# Side-chain replacements in a nanobody against a Litorimonas MarR-type protein

The target was the HTH marR-type domain-containing protein from Litorimonas.

Target sequence: MSATETIFAPRLVAVTDCPRPQPKKPSRDRQSRKDSLAFWHRVTLQTVRSDAPDLSARQLAMLMTIYLEDGPHTVRSLAKHLDVTKAAISRATDSLCKIGYIERKPDHRDKRSVILARTSAGIHFLSEFADIIQSERS

Starting nanobody (VHH), numbered sequentially along the chain: QVQLVESGGGLVQPRGSLRLSCAASGFTSDILFISWYRQAPGKEREMVSTIFYSDGSTNYSDSVKGRFTISRDNAKNTVYLHMNSLKPEDTAVYYCNALSSSSTPWGQGTQVTVSS

Folding the sequences together gives this model.
Amino acid sequence: MSATETIFAPRLVAVTDCPRPQPKKPSRDRQSRKDSLAFWHRVTLQTVRSDAPDLSARQLAMLMTIYLEDGPHTVRSLAKHLDVTKAAISRATDSLCKIGYIERKPDHRDKRSVILARTSAGIHFLSEFADIIQSERS
Amino acid sequence: QVQLVESGGGLVQPRGSLRLSCAASGFTSDILFISWYRQAPGKEREMVSTIFYSDGSTNYSDSVKGRFTISRDNAKNTVYLHMNSLKPEDTAVYYCNALSSSSTPWGQGTQVTVSS
Repeated sequence: MSATETIFAPRLVAVTDCPRPQPKKPSRDRQSRKDSLAFWHRVTLQTVRSDAPDLSARQLAMLMTIYLEDGPHTVRSLAKHLDVTKAAISRATDSLCKIGYIERKPDHRDKRSVILARTSAGIHFLSEFADIIQSERS
Repeated sequence: QVQLVESGGGLVQPRGSLRLSCAASGFTSDILFISWYRQAPGKEREMVSTIFYSDGSTNYSDSVKGRFTISRDNAKNTVYLHMNSLKPEDTAVYYCNALSSSSTPWGQGTQVTVSS
């Protein structure tokens, strides 16, 4: 008897006196995700249309880390930063060196280590990549 | 946004010197690095020199190493290109470019002409 009447009371409290939780902006979240994918799609299309070599996601992330974050950068520090093996970083280093986007320099503090340094070609590539990103924002 | 204005170009004789200036304004704390580029008539634009804002490290193309020096005056938000031992092949329009977190602006360019 009492339990049944208590159930009917919550409807009134939930509707009128407590603000209903606003819908979490998930209605905009779906549209925002489509806009983000469309933006990235345009960026990747322009990248493919360029004369620049294709970079893997790992190579691009590593390259941007070397150029946008403070050094010194080593295979060990990049492996930790990207959370991948040193062997994977070493292979990406070889590829980026071959195309000229980074170069190896001696680490004077540790002769068993090398510093991964910036190059003119890498600077130019990142400046052009940044231009593509800017041109596709709207 | 960041805006860039170049100055200091002109006519100079071979083995002469010039100093170019790239004055930055606006959200200059967003700048990651500034580069000088040049473009000669009928040629592609090429990178000349770069200075990184975080650690002051510099980079030079092989064609200018030992002759050009890039520097920055933090108080004036100005990057300089000191050009020495100028050659006719250095004749070009020189542009500065900034990579910043918000934009990649270019200046309007300044003409450098090396002739005898």

Nothing was measured in the laboratory: all structures and effects on binding were predicted by a model.

## 1. F52L+S103N

The variant F52L+S103N was expected to be a much weaker binder than the starting design, which remained the running best. In the starting nanobody, F52 in CDR2 lay against target Y67, R118 and I123, while S103 in CDR3 only grazed target Q134. The variant could not be placed on the target with confidence, so its contacts were unknown, and the effects of the two replacements could not be separated.

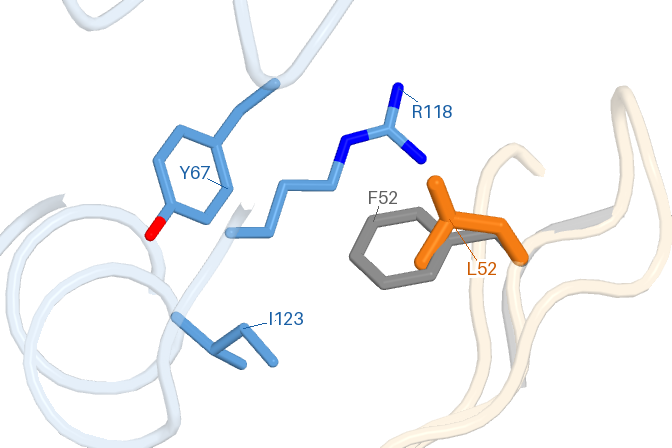
F52L laid onto the earlier design's pose, with the old side chain in gray, the new one in orange and target Y67, R118 and I123 in blue. These views use one predicted model apiece and draw its polar contacts as dashes; some don't hold up in repeat predictions, and the text doesn't count them.

## 2. F52L+S103D

With F52L+S103D, a much weaker binder than the running best was expected. Leucine again removed the CDR2 ring that met target Y67, R118 and I123, and aspartate added a negative charge where the binder had brushed target Q134. No reliable binding arrangement emerged. Suspicion fell on the shared F52L, although neither variant isolated it.

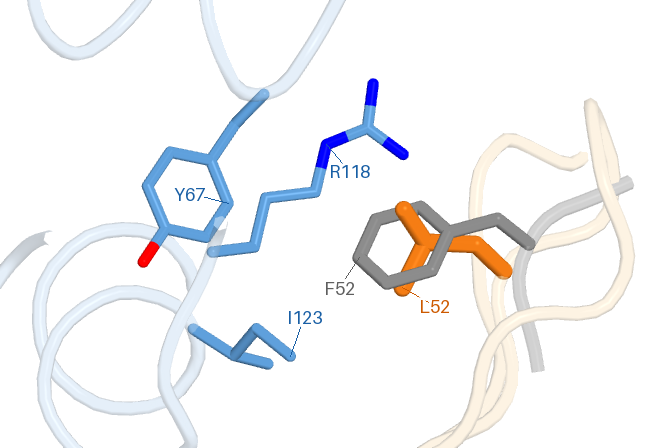
Binder replacement F52L with target Y67, R118 and I123.

## 3. F52D+N59Q

Two CDR2 replacements, F52D+N59Q, were expected to give a weaker binder. Binder D52 formed a salt bridge with target R118 in place of the ring's broader packing. Binder Q59 hydrogen-bonded to target R118 and S120, as N59 had, but rested on target T119 instead of I123.

The nanobody also shifted: its F33 reached target Y67 and R118, its M47 reached target H124, and its S54 lost a hydrogen bond to target D70. The new contacts apparently did not repay those given up.

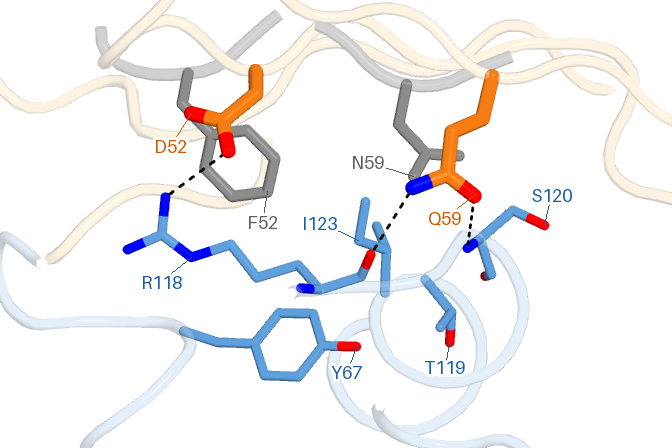
Binder replacements F52D+N59Q with target Y67, R118, T119, S120 and I123.

## 4. F52L+S103G

F52L+S103G was expected to be a far weaker binder than the running best. Glycine removed the small CDR3 side chain near target Q134, while leucine replaced the ring beside target Y67, R118 and I123. The variant's position on the target was uncertain. Three different residues at binder position 103 had now fared alike, which suggested F52L as the common cause.

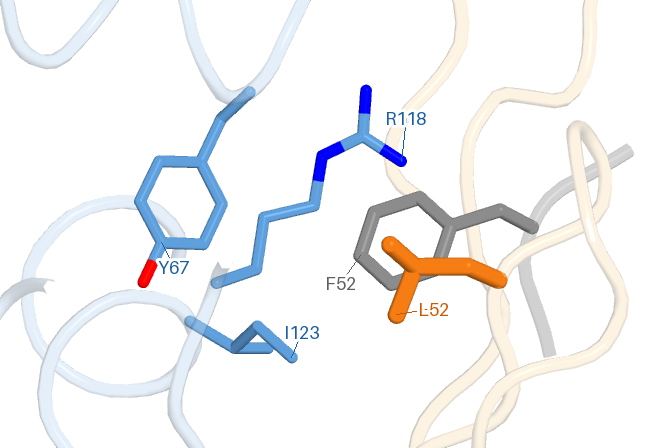
Target Y67, R118 and I123 around binder replacement F52L.

## 5. F52R+D55W

The CDR2 pair F52R+D55W yielded a variant expected to be a much weaker binder. Binder F52 had packed against target Y67, R118 and I123, and binder D55 had made only marginal contact with R118. No dependable complex was obtained. Adding a positive charge and removing a negative one beside a target arginine may have been unfavorable, as may the bulk of tryptophan.

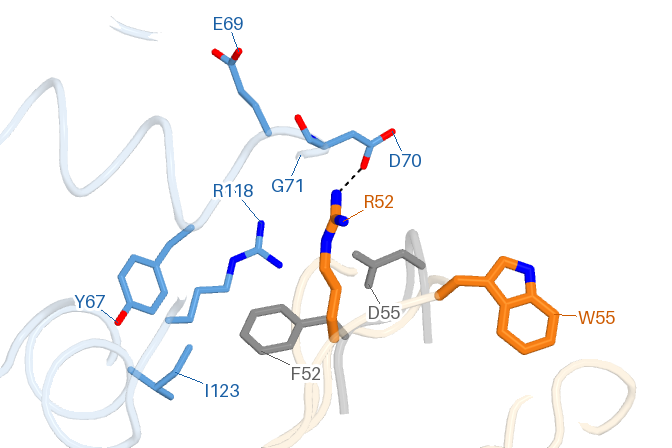
Binder replacements F52R+D55W with target Y67, E69, D70, G71, R118 and I123.

## 6. F52L

Made alone, F52L was expected to produce a much weaker binder. The nanobody no longer had a well-defined placement, so this replacement was sufficient for a large predicted loss. Leucine is hydrophobic, but it is shorter than phenylalanine and branched. A flat ring was probably better suited to spanning the aromatic Y67, the long R118 side chain and the aliphatic I123 of the target.

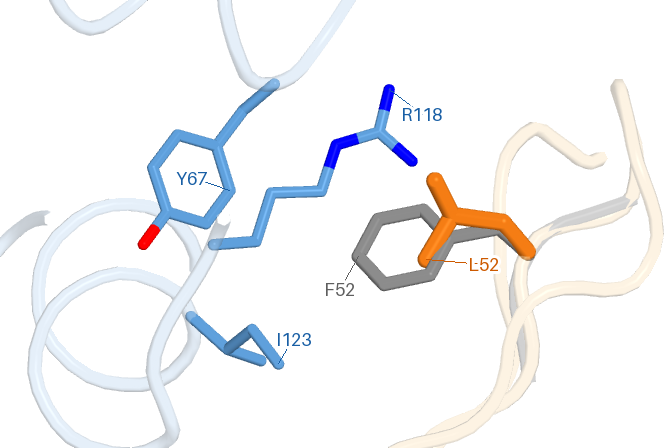
F52L superimposed on the earlier design's pose, with target Y67, R118 and I123.

## 7. F52M+T104W

A weaker binder was expected from F52M+T104W. Methionine put a flexible chain in place of the CDR2 ring. In CDR3, binder T104 had packed against target A130 and hydrogen-bonded to target D131, whereas tryptophan is much larger and has no hydroxyl. Without a trustworthy model of the complex, the loss could not be traced to particular contacts or to either replacement.

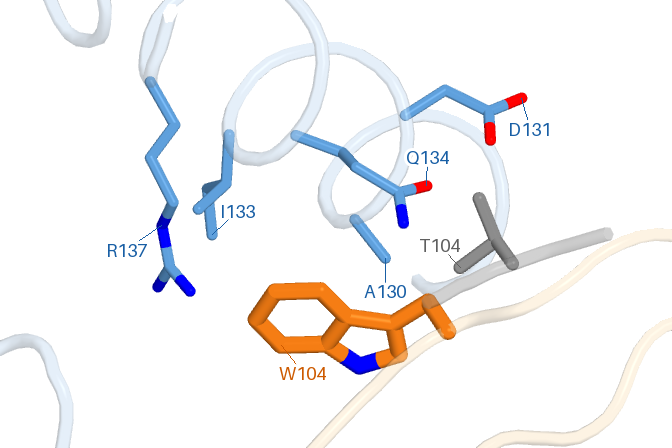
Binder replacement T104W with target A130, D131, I133, Q134 and R137.

## 8. F52L+S100T

The variant F52L+S100T was expected to be a weaker binder than the running best, still the starting design. It lacked the ring that had met target Y67, R118 and I123, and its placement was unresolved. The decline was smaller than with F52L alone. Contacts did not explain that difference, since binder S100 in CDR3 had made no consistent contact with the target.

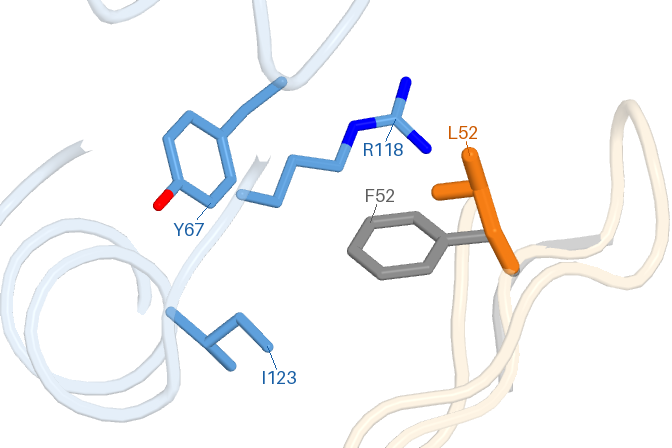
F52L overlaid on the earlier design's pose beside target Y67, R118 and I123.

## 9. L32F

L32F, in CDR1, was expected to make the nanobody a stronger binder, and this variant became the running best. Binder L32 had scarcely reached target L68, whereas F32 packed against it. Elsewhere, binder L99 gained contact with target L126. The larger side chain plausibly closed a gap next to a helical leucine of the target, burying more nonpolar surface.

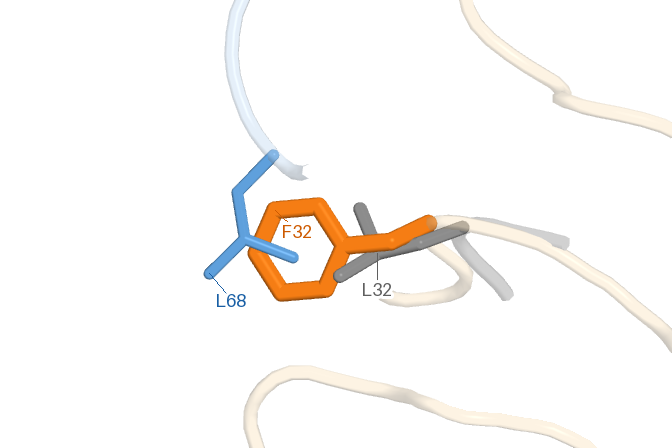
Binder replacement L32F with target L68.

## 10. F32Y+F52L

Relative to the new running best, F32Y+F52L was expected to be a much weaker binder. Binder Y32 lay against target L68 just as F32 had. Binder L52 retained contact with target R118 but lost Y67 and I123. This fitted the idea that leucine covered too little of that patch, although an effect of the added tyrosine hydroxyl could not be excluded.

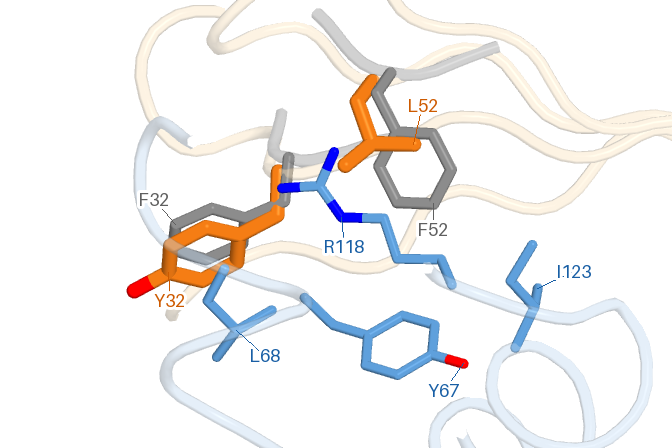
Binder replacements F32Y+F52L with target Y67, L68, R118 and I123.

## 11. F52L

F52L, now with binder F32 retained, was expected to give a far weaker binder than the running best. Where the ring had sat against target Y67, R118 and I123, no contacts could be reliably assigned to leucine. The improved CDR1 packing evidently did not make the CDR2 ring dispensable.

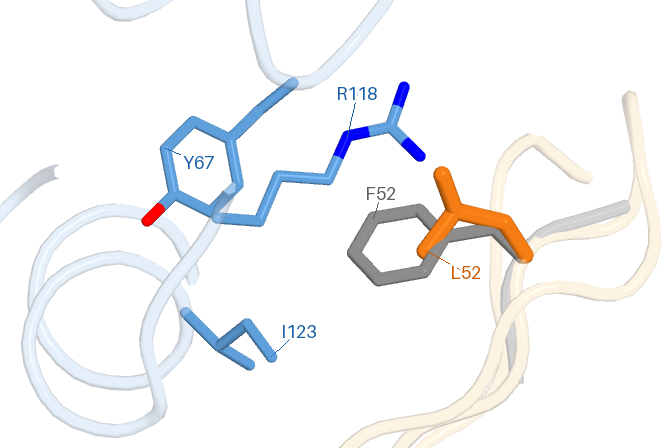
F52L placed on the earlier design's pose, with target Y67, R118 and I123.

## 12. N59F

The N59F variant was expected to be about as strong a binder as the running best, and it was not carried forward. In CDR2, binder N59 had hydrogen-bonded to the backbone of target R118 and touched target I123. F59 gave up that bond but packed against target T119, S120 and I123, while binder S54 gained packing against target D70. Wider surface contact seemed to offset the lost polar interaction.

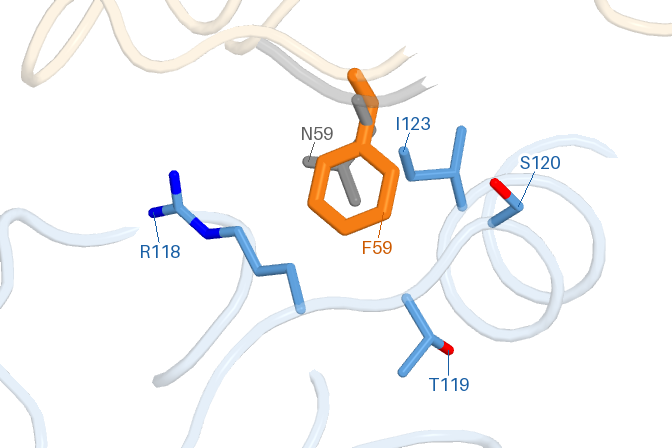
Binder replacement N59F with target R118, T119, S120 and I123.

## 13. L99F

A much weaker binder was expected from the CDR3 replacement L99F. Binder L99 had rested on target L126 and A130, and F99 kept both while also reaching target L68 and S127. These added contacts did not account for the loss. One possibility was that the rigid ring crowded a space against the target helices that leucine already filled well.

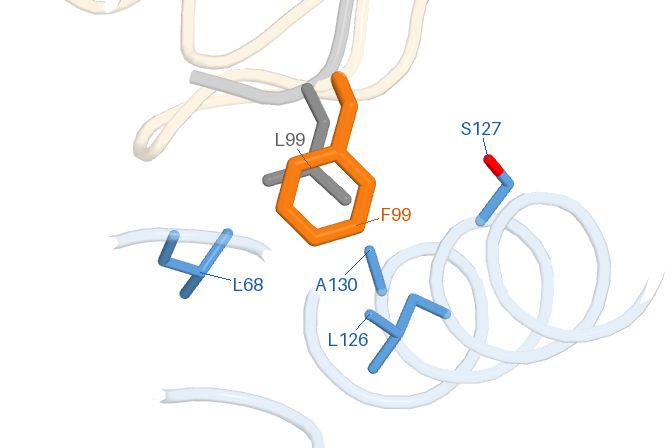
Binder replacement L99F with target L68, L126, S127 and A130.

## 14. F52T+S54K

F52T+S54K, both in CDR2, was expected to be a far weaker binder. Threonine offered much less surface than the ring that had covered target Y67, R118 and I123, and lysine replaced a serine hydrogen-bonded to target D70. Lysine could in principle pair with that aspartate, but the variant's placement was too uncertain to show any such salt bridge.

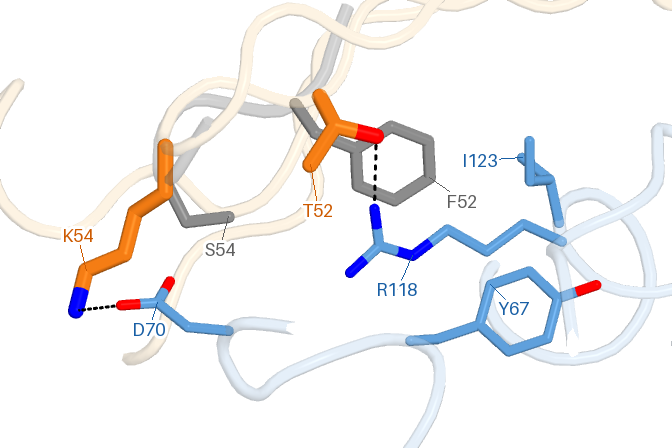
Binder replacements F52T+S54K with target Y67, D70, R118 and I123.

## 15. T104Q

With T104Q, the nanobody was expected to be neither a clearly stronger nor a clearly weaker binder, and the running best was kept. Binder Q104 preserved the CDR3 contact with target A130 but lost the hydrogen bond to target D131, while binder S54 gained packing against target D70. That hydrogen bond therefore appeared either modest in value or readily compensated.

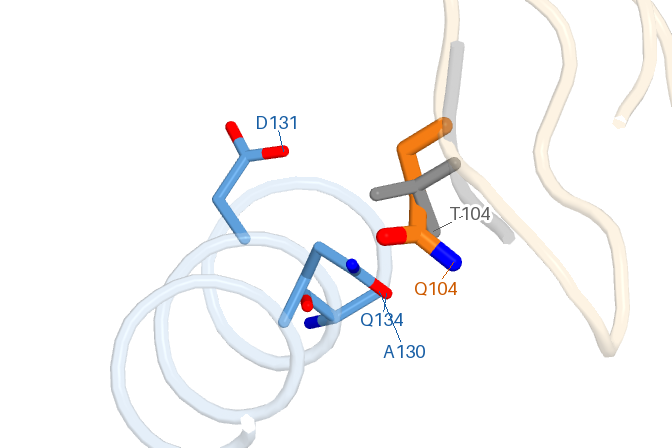
Binder replacement T104Q with target A130, D131 and Q134.

## 16. F52L+S57G

The combination F52L+S57G was expected to be a much weaker binder than the running best. Both original CDR2 residues had engaged target R118, F52 through packing and S57 through a hydrogen bond. The variant settled into no convincing arrangement. Because F52L alone had already caused a large predicted loss, little could be inferred about the glycine.

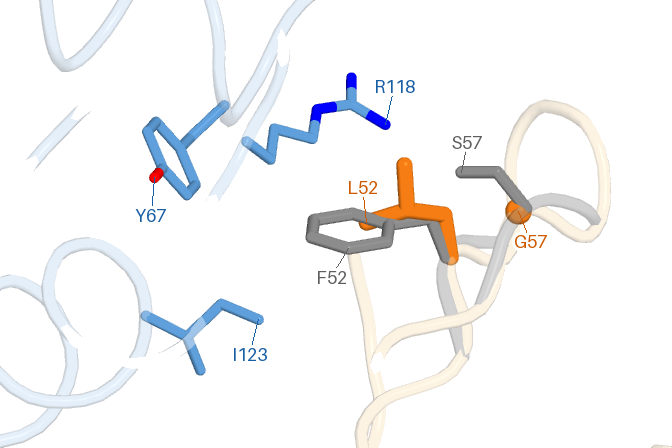
F52L+S57G laid onto the earlier design's pose, with target Y67, R118 and I123.

## 17. S54Y+T104S

The variant S54Y+T104S was expected to be a stronger binder and became the running best. In CDR2, binder Y54 exchanged the serine's hydrogen bond to target D70 for packing along target L68, E69 and D70, where a helix gives way to a loop. In CDR3, binder S104 stayed against target A130, lost the bond to target D131 and made a backbone hydrogen bond to target Q134.

Binder D55 also came close to target D70, a potentially repulsive pairing of negative charges. The broad tyrosine contact and the new hydrogen bond may have outweighed this, but neither replacement was tested alone, so the gain belonged to the pair.

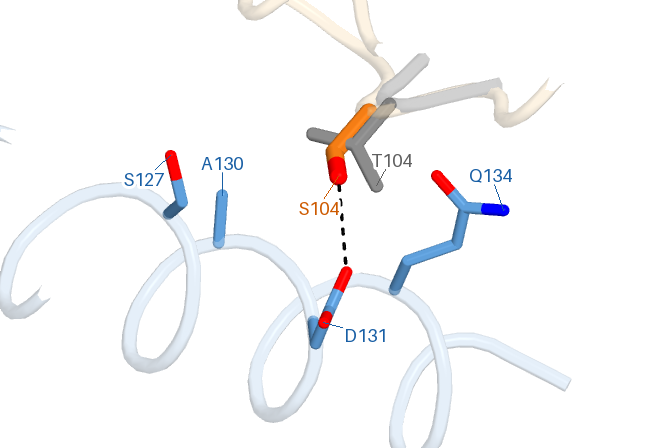
Binder replacement T104S with target S127, A130, D131 and Q134.

## Final design and the target's preferences

The best design overall carried L32F+S54Y+T104S. It was expected to be a much stronger binder than the starting nanobody, and its interface was predicted with moderate confidence.

Final sequence: QVQLVESGGGLVQPRGSLRLSCAASGFTSDIFFISWYRQAPGKEREMVSTIFYYDGSTNYSDSVKGRFTISRDNAKNTVYLHMNSLKPEDTAVYYCNALSSSSSPWGQGTQVTVSS

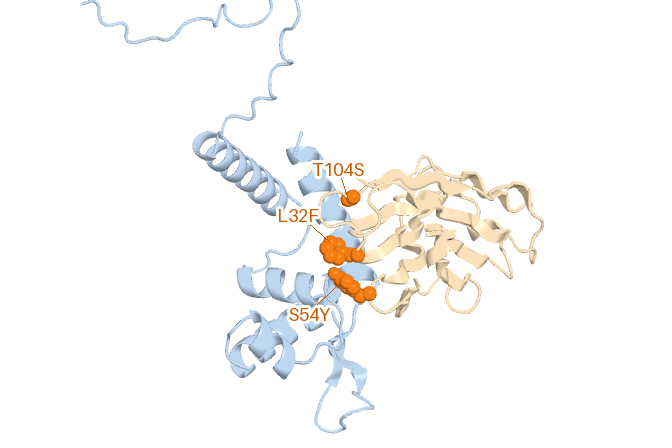
The whole final complex, with the target in pale blue, the binder in pale orange and side chains that differ from the start as orange spheres.

The predictions favored phenylalanine at binder position 52, lying across target Y67, R118 and I123. Binder M47, T50 and N59 also packed around I123. Target R118 was further held by a salt bridge from binder D55, a hydrogen bond from binder S57 and another to its backbone from binder N59. Nearby, aromatic side chains were favored around target L68: binder F32, and binder Y54 when introduced together with S104.

Along the helical stretch from target H124 to Q134, the predictions favored a medium-sized aliphatic residue, leucine, at binder position 99 against target L126 and A130. Polar threonine, glutamine and serine were all accommodated at binder position 104. The nanobody framework contributed as well, with its Y37 meeting target H124 and S127 and its W106 hydrogen-bonding to target D131.

The changes to avoid were enlarging binder L99 to phenylalanine and removing the ring at binder position 52. Every variant with leucine, methionine, threonine, aspartate or arginine there was expected to be a weaker binder, although only leucine was tested alone and no other aromatic residue was tried. Added bulk made little difference at binder position 59, and it appeared most useful where a smaller side chain had fallen short of nonpolar target surface.